Researcher: What surface does this nanobody cover on the HMG box domain-containing protein from Diversispora? Here are the sequences.

Target: MDLQTRANNLLINLNIHPPPNIENVINSKNFKKSSRRHGNYTGFKLLRFNVANKSKLLGENNPFIISKISNFLWENSTKREKSEYIDLAKRIKALLRNKKMTIP

Starting nanobody: QVQLVESGGGLVQVGGSLRLSCVVSGSIRYIVAMGWYRQAPGKRREMVADINFLDSTKYAGSVKGRFTISRDNAKKTSYLQMNNVKPEDTGVYYCRLLVKPIYWGQGTQVTVSS

Predicted complex (target, then binder):
């Protein structure tokens, strides 16, 4: 199956709205690994994070496909849907700044 | 369940213009990639135009410069703008969703008359 067909089929099957719970983000391995580099989280970066995780569950790990899919999904999300990701980013930043986040 | 419905076909004079529409309905949120195909009487169904999810387009040589494919994800619709039509453009035009499994529309007749 070619790259375009894989991307098209993934887009049909992905459901990335609403964003994940804040607990699922902060407890993930990828989040814990890169908190220093991700001190400036954006709504798009969180959408991409969710796309990557859900794509993996559907058997797709190619970072080029994930990047293209994430750009497409962000561009085609409504203002409200984008704001939900932006709000999640603000809440994560507040948690990290307060240094009250518990890491299991 | 996904359904594709073509519209906008009909009679058009040589050199004229016609715009076909393909509305996608059902449990699909995004029109990611679409194709338009045509079948003339007694001939095989042939590709006319494709558009992928990055808006990159591909055209059959016989229609290049005359036809334009586009899509509108908000309306879940693909368009085929047919300009400067020729008698050889006569046929049934089908839209296709470029995913697996394959989804086809029912077709819309385009007839070019002199």
């Amino acid at each position: 199956m070619d790259l375009q067909t894989r991307a098209n089929n993934l887009l049909i099957n992905l459901n990335i709205h609403p964003p994940p719970n804040i607990e699922n983000v902060i407890n993930s391995k990828n989040f814990k690994k890169s908190s220093r580099r991700h001190g400036n989280y954006t709504g798009f970066k969180l959408l991409r994070f969710n796309v990557a995780n859900k794509s993996k569950l559907l058997g797709e790990n190619n970072p080029f496909i994930i990047s293209k899919i994430s750009n497409f999904l962000w561009e085609n999300s409504t203002k409200r849907e984008k704001s939900e990701y932006i709000d999640l980013a603000k809440r994560i930043k507040a948690l990290l700044r307060n240094k009250k986040m518990t890491i299991p | 369940q996904v359904q594709l419905v073509e519209s906008g076909g009909g009679l058009v004079q040589v050199g004229g213009s016609l715009r076909l529409s393909c509305v996608v309905s059902g449990s699909i949120r995004y029109i990611v990639a679409m194709g338009w195909y045509r079948q003339a009487p007694g001939k095989r169904r042939e590709m006319v135009a494709d558009i992928n999810f990055l808006d990159s387009t591909k055209y059959a040589g016989s229609v290049k410069g005359r036809f334009t494919i586009s899509r509108d994800n908000a309306k879940k619709t693909s368009y085929l703008q047919m300009n400067n039509v020729k008698p050889e453009d006569t046929g049934v035009y089908y839209c296709r969703l470029l995913v697996k499994p394959i989804y086809w529309g029912q077709g819309t007749q385009v007839t070019v008359s002199s």

Modeller: It covers a mostly helical surface, formed by target residues from Q4 to I12 and from K68 to E81. Numbering is sequential along each chain, with no antibody scheme. Every structure and effect on binding discussed here is inferred by computation, not observed.

Researcher: What does the nanobody swap R29W do in CDR1?

Modeller: The mutant ranks worse than the start. R29 forms a salt bridge with target E81, which neutral tryptophan cannot replace. Losing that charge pair may be the cost, though the mutant has no reliable pose to inspect.

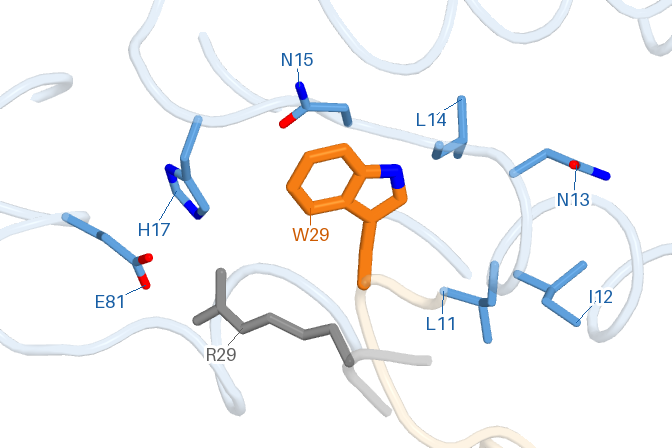
R29W near target L11, I12 and E81, with the old side chain gray, the new one orange and target residues blue. Throughout, dashed lines are the polar contacts of just the one model drawn; the text follows the consensus of the predictions, so the two can differ.

Researcher: How about F53W with K58R in CDR2?

Modeller: That pair is expected to enhance affinity greatly, and it becomes the current lead. F53 sits against target A7, L11, K68 and F72; tryptophan keeps these, adds I69 and hydrogen bonds to N8. K58 has no consistent partner, whereas arginine lies against target Q4 and hydrogen bonds to T5. The pose shifts too, and binder N52 gains a hydrogen bond to target N8 as binder L98 loses one. Neither swap can be credited alone.

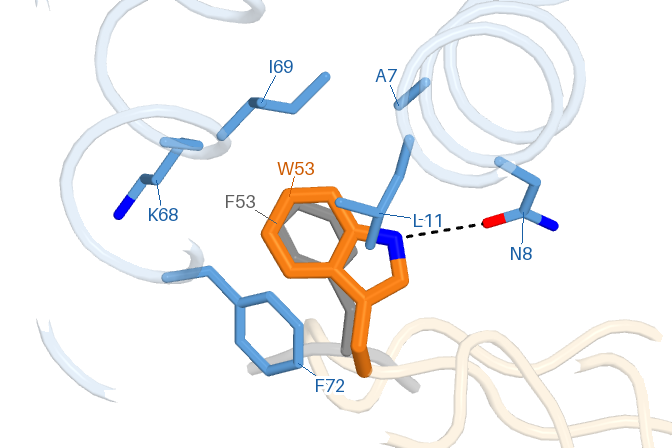
F53W among target A7, N8, L11, K68, I69 and F72.

Researcher: What if N52Y and S56T are added in CDR2?

Modeller: They rank far worse than the current lead, with no dependable pose. Both original residues rest on target Q4, and N52 also bonds to N8. A tyrosine ring or an extra methyl group may crowd this polar spot.

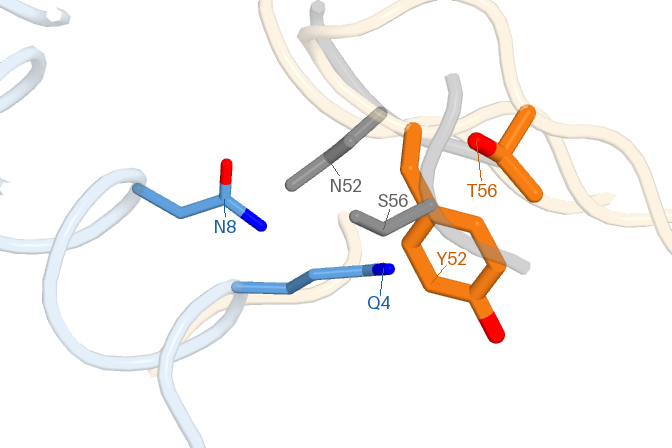
N52Y and S56T beside target Q4 and N8.

Researcher: And Y30A in CDR1 with D50H in CDR2?

Modeller: A large reduction in affinity is expected, and the binder's placement becomes uncertain. Y30 spreads over target L11, F72, L73 and N76, while D50 only grazes Q4. Removing the ring from that largely hydrophobic patch is a plausible cause, though histidine may contribute.

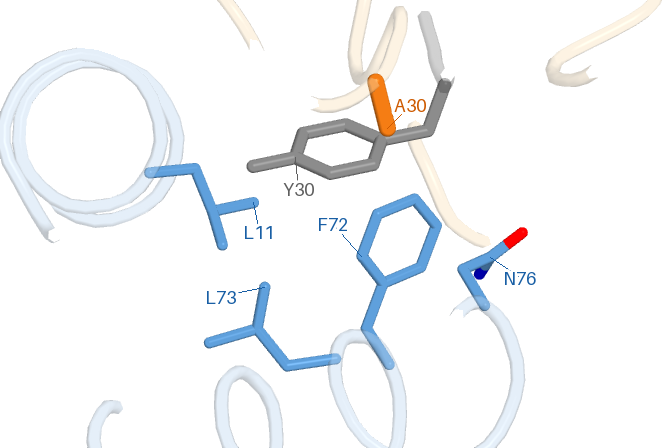
Y30A with target L11, F72, L73 and N76.

Researcher: What does L54W do in CDR2?

Modeller: It ranks far worse. Leucine touches only target K68, while tryptophan reaches L3, Q4, A7 and F64 as well. But binder N52 loses its bond to target N8, binder Y30 leaves target L11, and binder R58 comes off target Q4. In this lead, the extra coverage seems to come at the expense of other contacts.

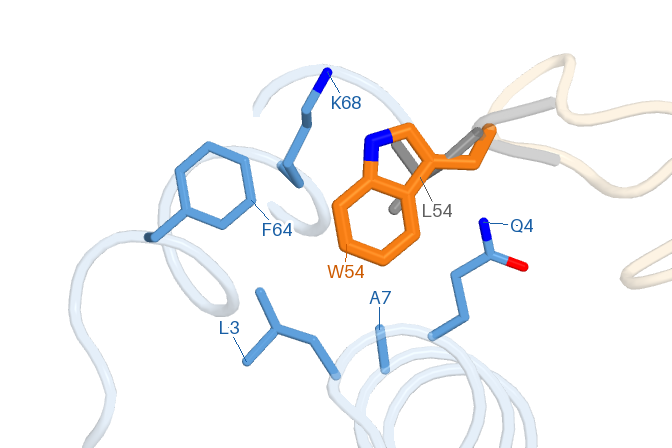
L54W beside target L3, Q4, A7, F64 and K68.

Researcher: How does V32L fare in CDR1?

Modeller: It is expected to reduce affinity. Valine fits against target N8, L11 and I12; leucine keeps only L11 and picks up F72. Binder N52 also switches its hydrogen bond from target N8 to Q4. Leucine branches farther from the backbone, and that shape may suit the site less well.

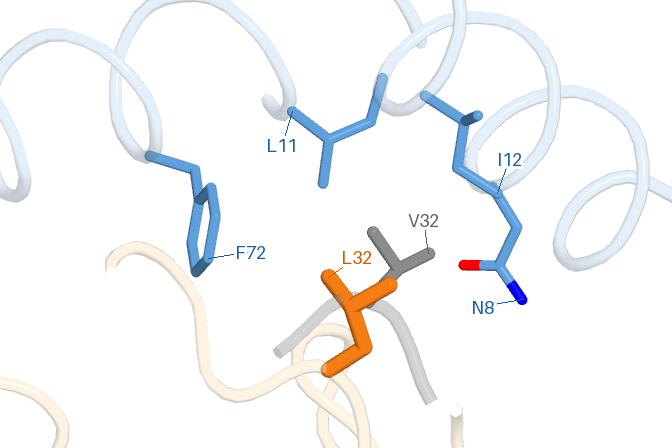
V32L among target N8, L11, I12 and F72.

Researcher: What about D50T, W53T and R58Y together?

Modeller: The mutant ranks far worse and settles into no clear pose. Threonine is too small to cover W53's patch around target L11 and F72, and tyrosine gives up the arginine that bonds to target T5. D50 has little contact to lose. The three effects cannot be separated.

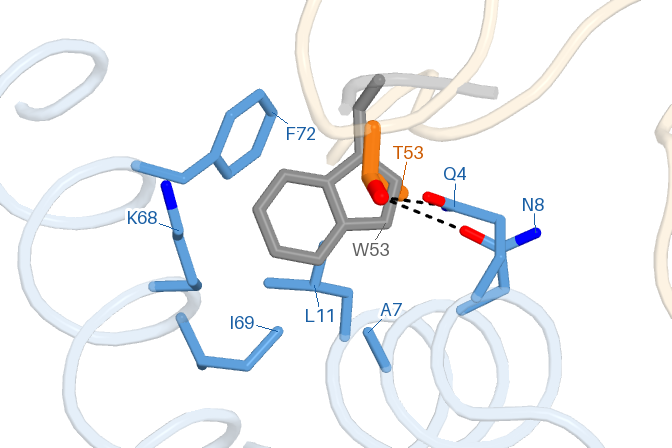
W53T with target Q4, A7, N8, L11, K68, I69 and F72.

Researcher: What happens with V99T in CDR3?

Modeller: It ranks better and becomes the current lead. Both side chains only brush target I12, but the neighbouring binder K100 gains a hydrogen bond to the I12 backbone. Threonine is similar in shape to valine but more polar, so it may help indirectly, through how the loop sits.

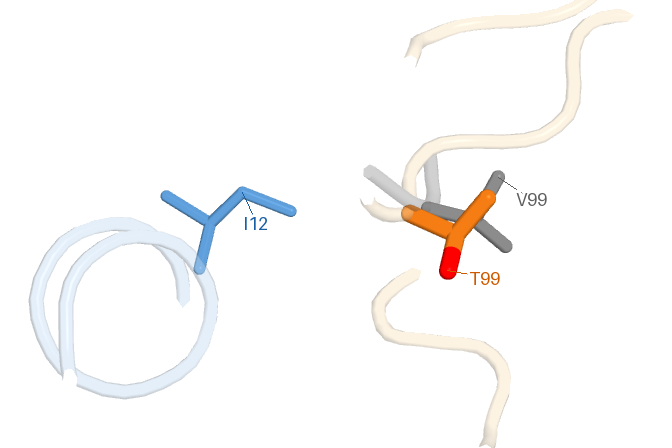
V99T beside target I12.

Researcher: And W53D on that lead?

Modeller: Affinity is expected to fall sharply. Of tryptophan's broad patch, aspartate retains only target F72, and the bond to N8 disappears. Binder Y30 also loses target L11 and L73, and binder V32 loses target I12. A short, charged side chain probably cannot fill this hydrophobic site or support the packing around it.

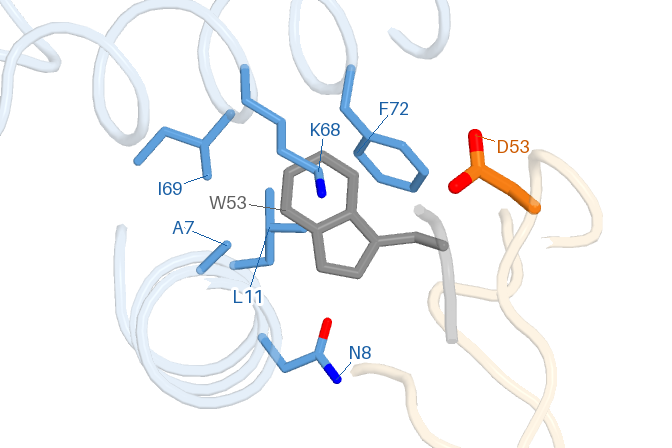
W53D among target A7, N8, L11, K68, I69 and F72.

Researcher: How do V32I and D50Y do together?

Modeller: They rank far worse. Isoleucine keeps target L11 and I12 but loses N8, which the new tyrosine only skims. Binder N52 lets go of both Q4 and N8 on the target. The bulky ring may disturb that polar region, but the pairing leaves the cause open.

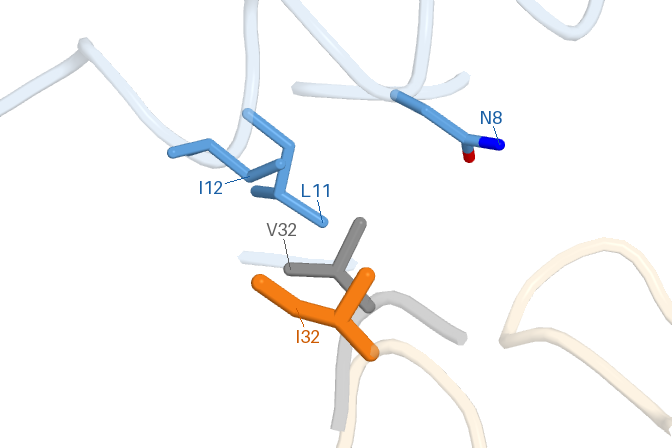
V32I with target N8, L11 and I12.

Researcher: What about R29T with K100F, in CDR1 and CDR3?

Modeller: This mutant is expected to reduce affinity greatly, and its pose is unresolved. R29 pairs with target E81, while K100 lies on target I12 and hydrogen bonds to its backbone and to N15. Threonine cannot form the salt bridge, and a phenyl ring cannot donate hydrogen bonds, so either loss could matter.

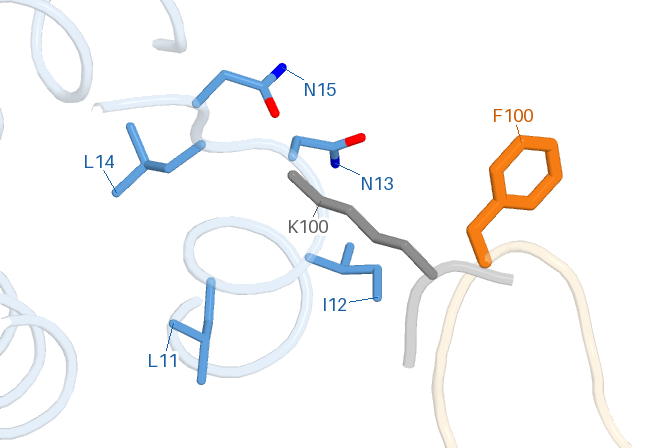
K100F laid onto the earlier design's pose, near target L11, I12, N13, L14 and N15.

Researcher: And V32Q alone?

Modeller: Glutamine ranks far worse, with no trustworthy pose. Valine's partners include target L11 and I12, and a longer, polar side chain is probably a poor match for those hydrocarbon surfaces.

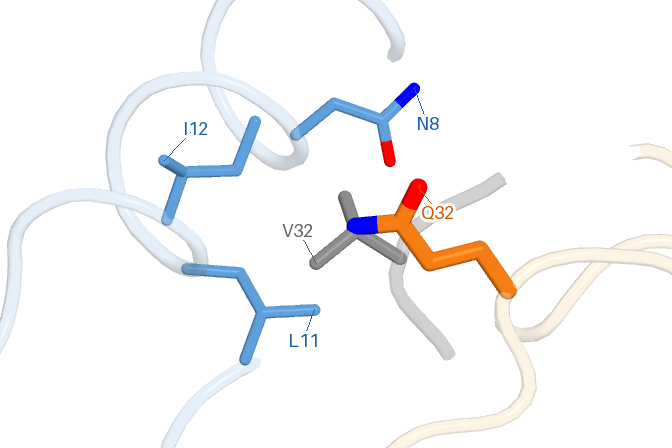
V32Q beside target N8, L11 and I12.

Researcher: What does L54W do now that the lead carries T99?

Modeller: This time it ranks better, giving a new current lead. Tryptophan extends the contact from target K68 to A7 and F64. Binder N52 again loses its bond to target N8, but binder W53 now packs against N8 and bonds to the K68 backbone, and binder S56 bonds to target Q4. These gains may compensate. The two backgrounds differ only by V99T, and the contacts do not explain why that reverses the outcome.

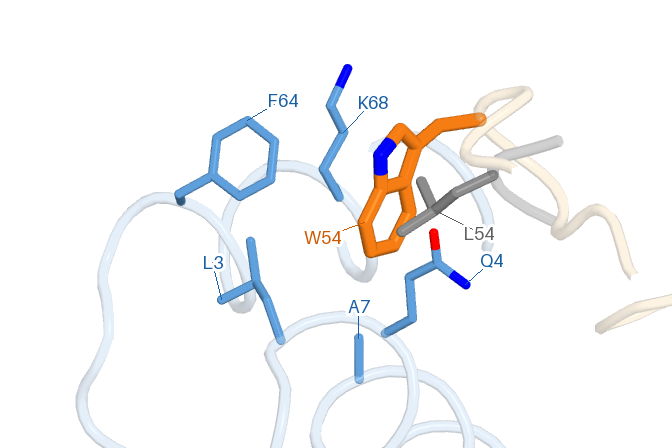
L54W with target L3, Q4, A7, F64 and K68.

Researcher: How about N52Q next?

Modeller: A large loss of affinity is expected. N52 now hardly reaches target Q4 and N8, whereas glutamine packs against the first and bonds to the second. However, binder W53 loses its N8 packing and K68 backbone bond, and binder W54 leaves target F64. The longer side chain may gain its bond by displacing the rings beside it.

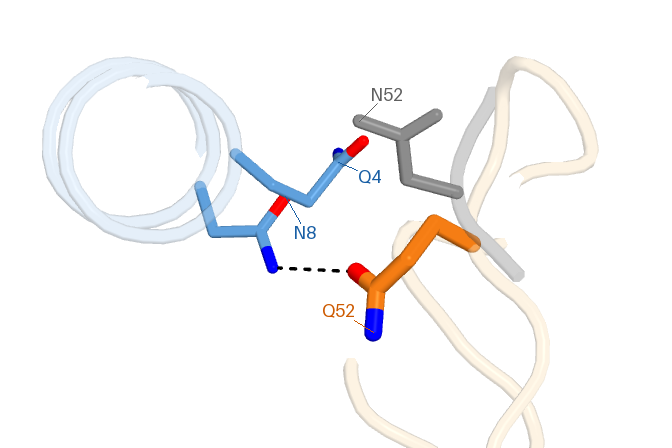
N52Q beside target Q4 and N8.

Researcher: What do I31V and A33H in CDR1 do alongside T57K in CDR2?

Modeller: Together they rank far worse. Position 31 stays marginal to target F72, histidine loses alanine's faint contact with target N8, and lysine lacks the backbone hydrogen bond that T57 makes to target Q4. Binder V32 also comes off target N8 and L11, suggesting that swaps on either side can unseat it.

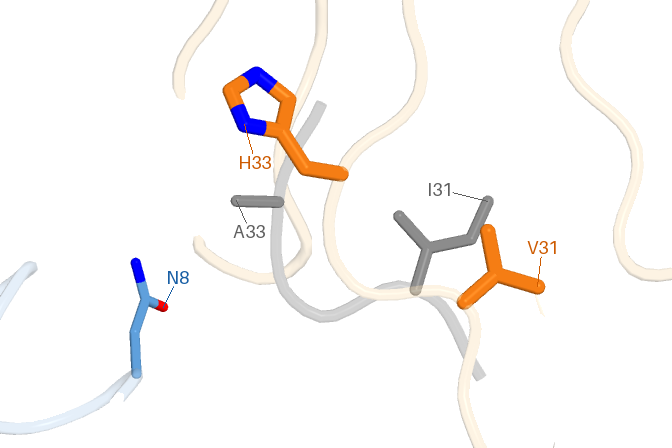
I31V and A33H near target N8.

Researcher: And V32I with W53F, plus P101S in CDR3?

Modeller: The combination is expected to enhance affinity and becomes the current lead. Isoleucine keeps valine's three target partners, N8, L11 and I12. Phenylalanine holds target A7, L11, K68, I69 and F72, giving up N8 and the K68 backbone bond. Position 101 has no lasting contact either way, and binder T57 loses its bond to target Q4. The contacts do not explain the gain, though they suggest that tryptophan's hydrogen bond is dispensable here.

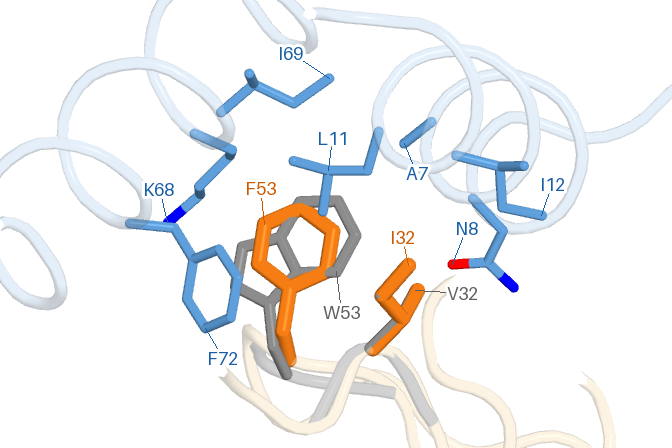
W53F and V32I among target A7, N8, L11, I12, K68, I69 and F72.

Researcher: What about Y30I, R58G and T99A?

Modeller: That mutant ranks worse. Isoleucine keeps target F72 and N76 but loses L73. Glycine drops everything R58 provides on the target: a salt bridge with D2, packing on Q4 and a hydrogen bond to T5. Position 99 remains peripheral to target I12. Binder R29 and K100 gain bonds to the target backbone, apparently too little to compensate.

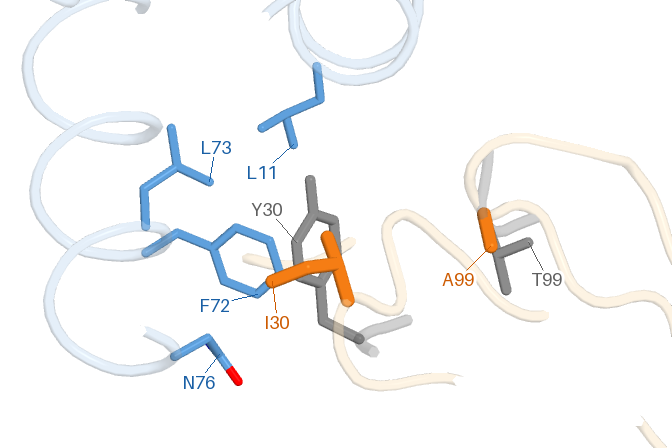
Y30I and T99A, shown with target L11, F72, L73 and N76.

Researcher: How does the CDR2 set F53Y, S56N and T57Y fare?

Modeller: It ranks far worse. Tyrosine at 53 retains only target F72, N56 lacks serine's bond to target Q4, and Y57 finds no steady partner. Binder N52 picks up target Q4, but binder W54 loses it along with F64. The hydroxyl at 53 may fit poorly in a hydrophobic site, although the other swaps could share the blame.

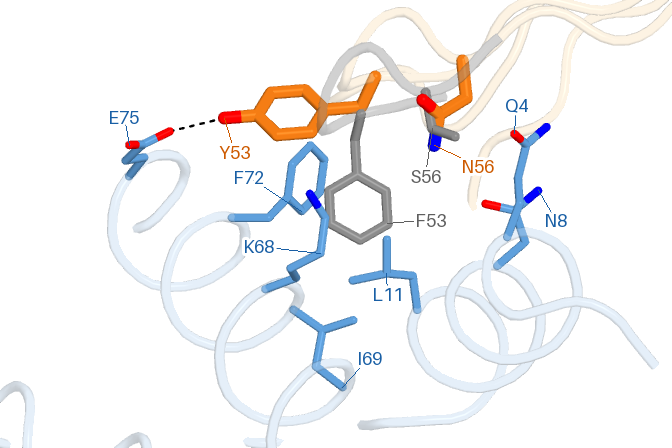
F53Y and S56N with target Q4, N8, L11, K68, I69 and F72.

Researcher: And F53K with S56R?

Modeller: They are expected to reduce affinity greatly, and no convincing pose emerges. Lysine replaces the ring with a positive charge close to target K68, and arginine is much bulkier than the serine bonded to target Q4. Repulsion and crowding are both plausible.

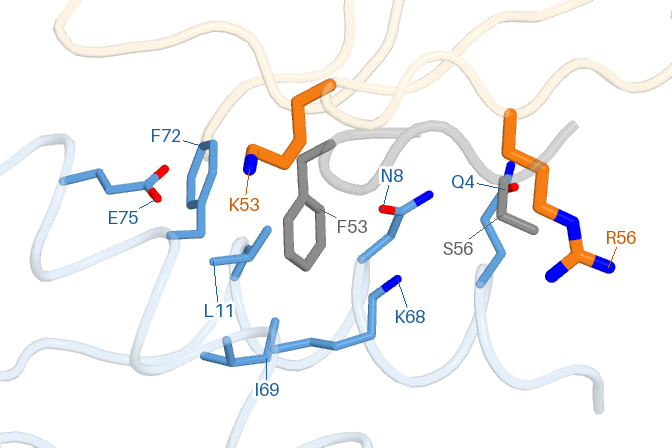
F53K and S56R near target Q4, N8, L11, K68, I69 and F72.

Researcher: Which design comes out best overall?

Modeller: The current lead, which ranks far better than the start and has a confidently predicted interface. It carries V32I, L54W, K58R, V99T and P101S, with position 53 back to phenylalanine.

Final nanobody: QVQLVESGGGLVQVGGSLRLSCVVSGSIRYIIAMGWYRQAPGKRREMVADINFWDSTRYAGSVKGRFTISRDNAKKTSYLQMNNVKPEDTGVYYCRLLTKSIYWGQGTQVTVSS

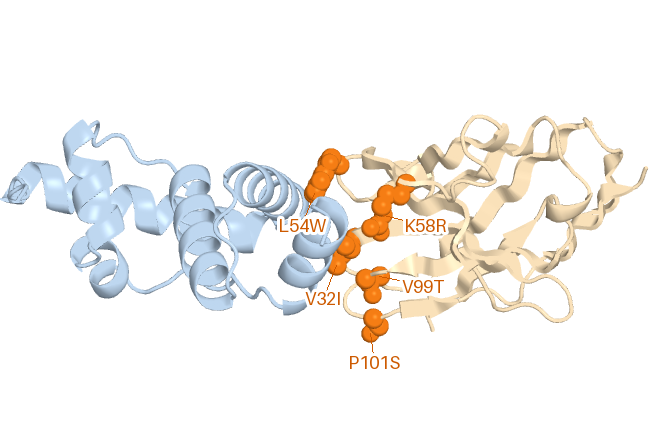
The whole final complex, with the target pale blue, the binder pale orange and side chains that differ from the start as orange spheres.

Researcher: So what does this target want from a binder?

Modeller: The predictions favor a hydrophobic centre. That means phenylalanine or tryptophan at binder position 53, over target A7, L11, I69 and F72; tyrosine at 30, over target F72 and L73; and valine or isoleucine at 32, against target L11 and I12. Tryptophan at 54 extends coverage to target F64, but helps only in the background with T99.

Around that centre they favor polar partners: binder R29 for target E81, binder R58 for target D2 and T5, a small serine at 56 for target Q4, and binder K100 for target N15 and the nearby backbone. Several of these preferences rest on mutants with multiple swaps, so they are tentative.

The predictions argue against small or charged residues at 53, leucine or glutamine at 32, larger residues at 52, and removal of the flanking positive charges. They also disfavor a new contact that comes at the cost of the neighbouring packing.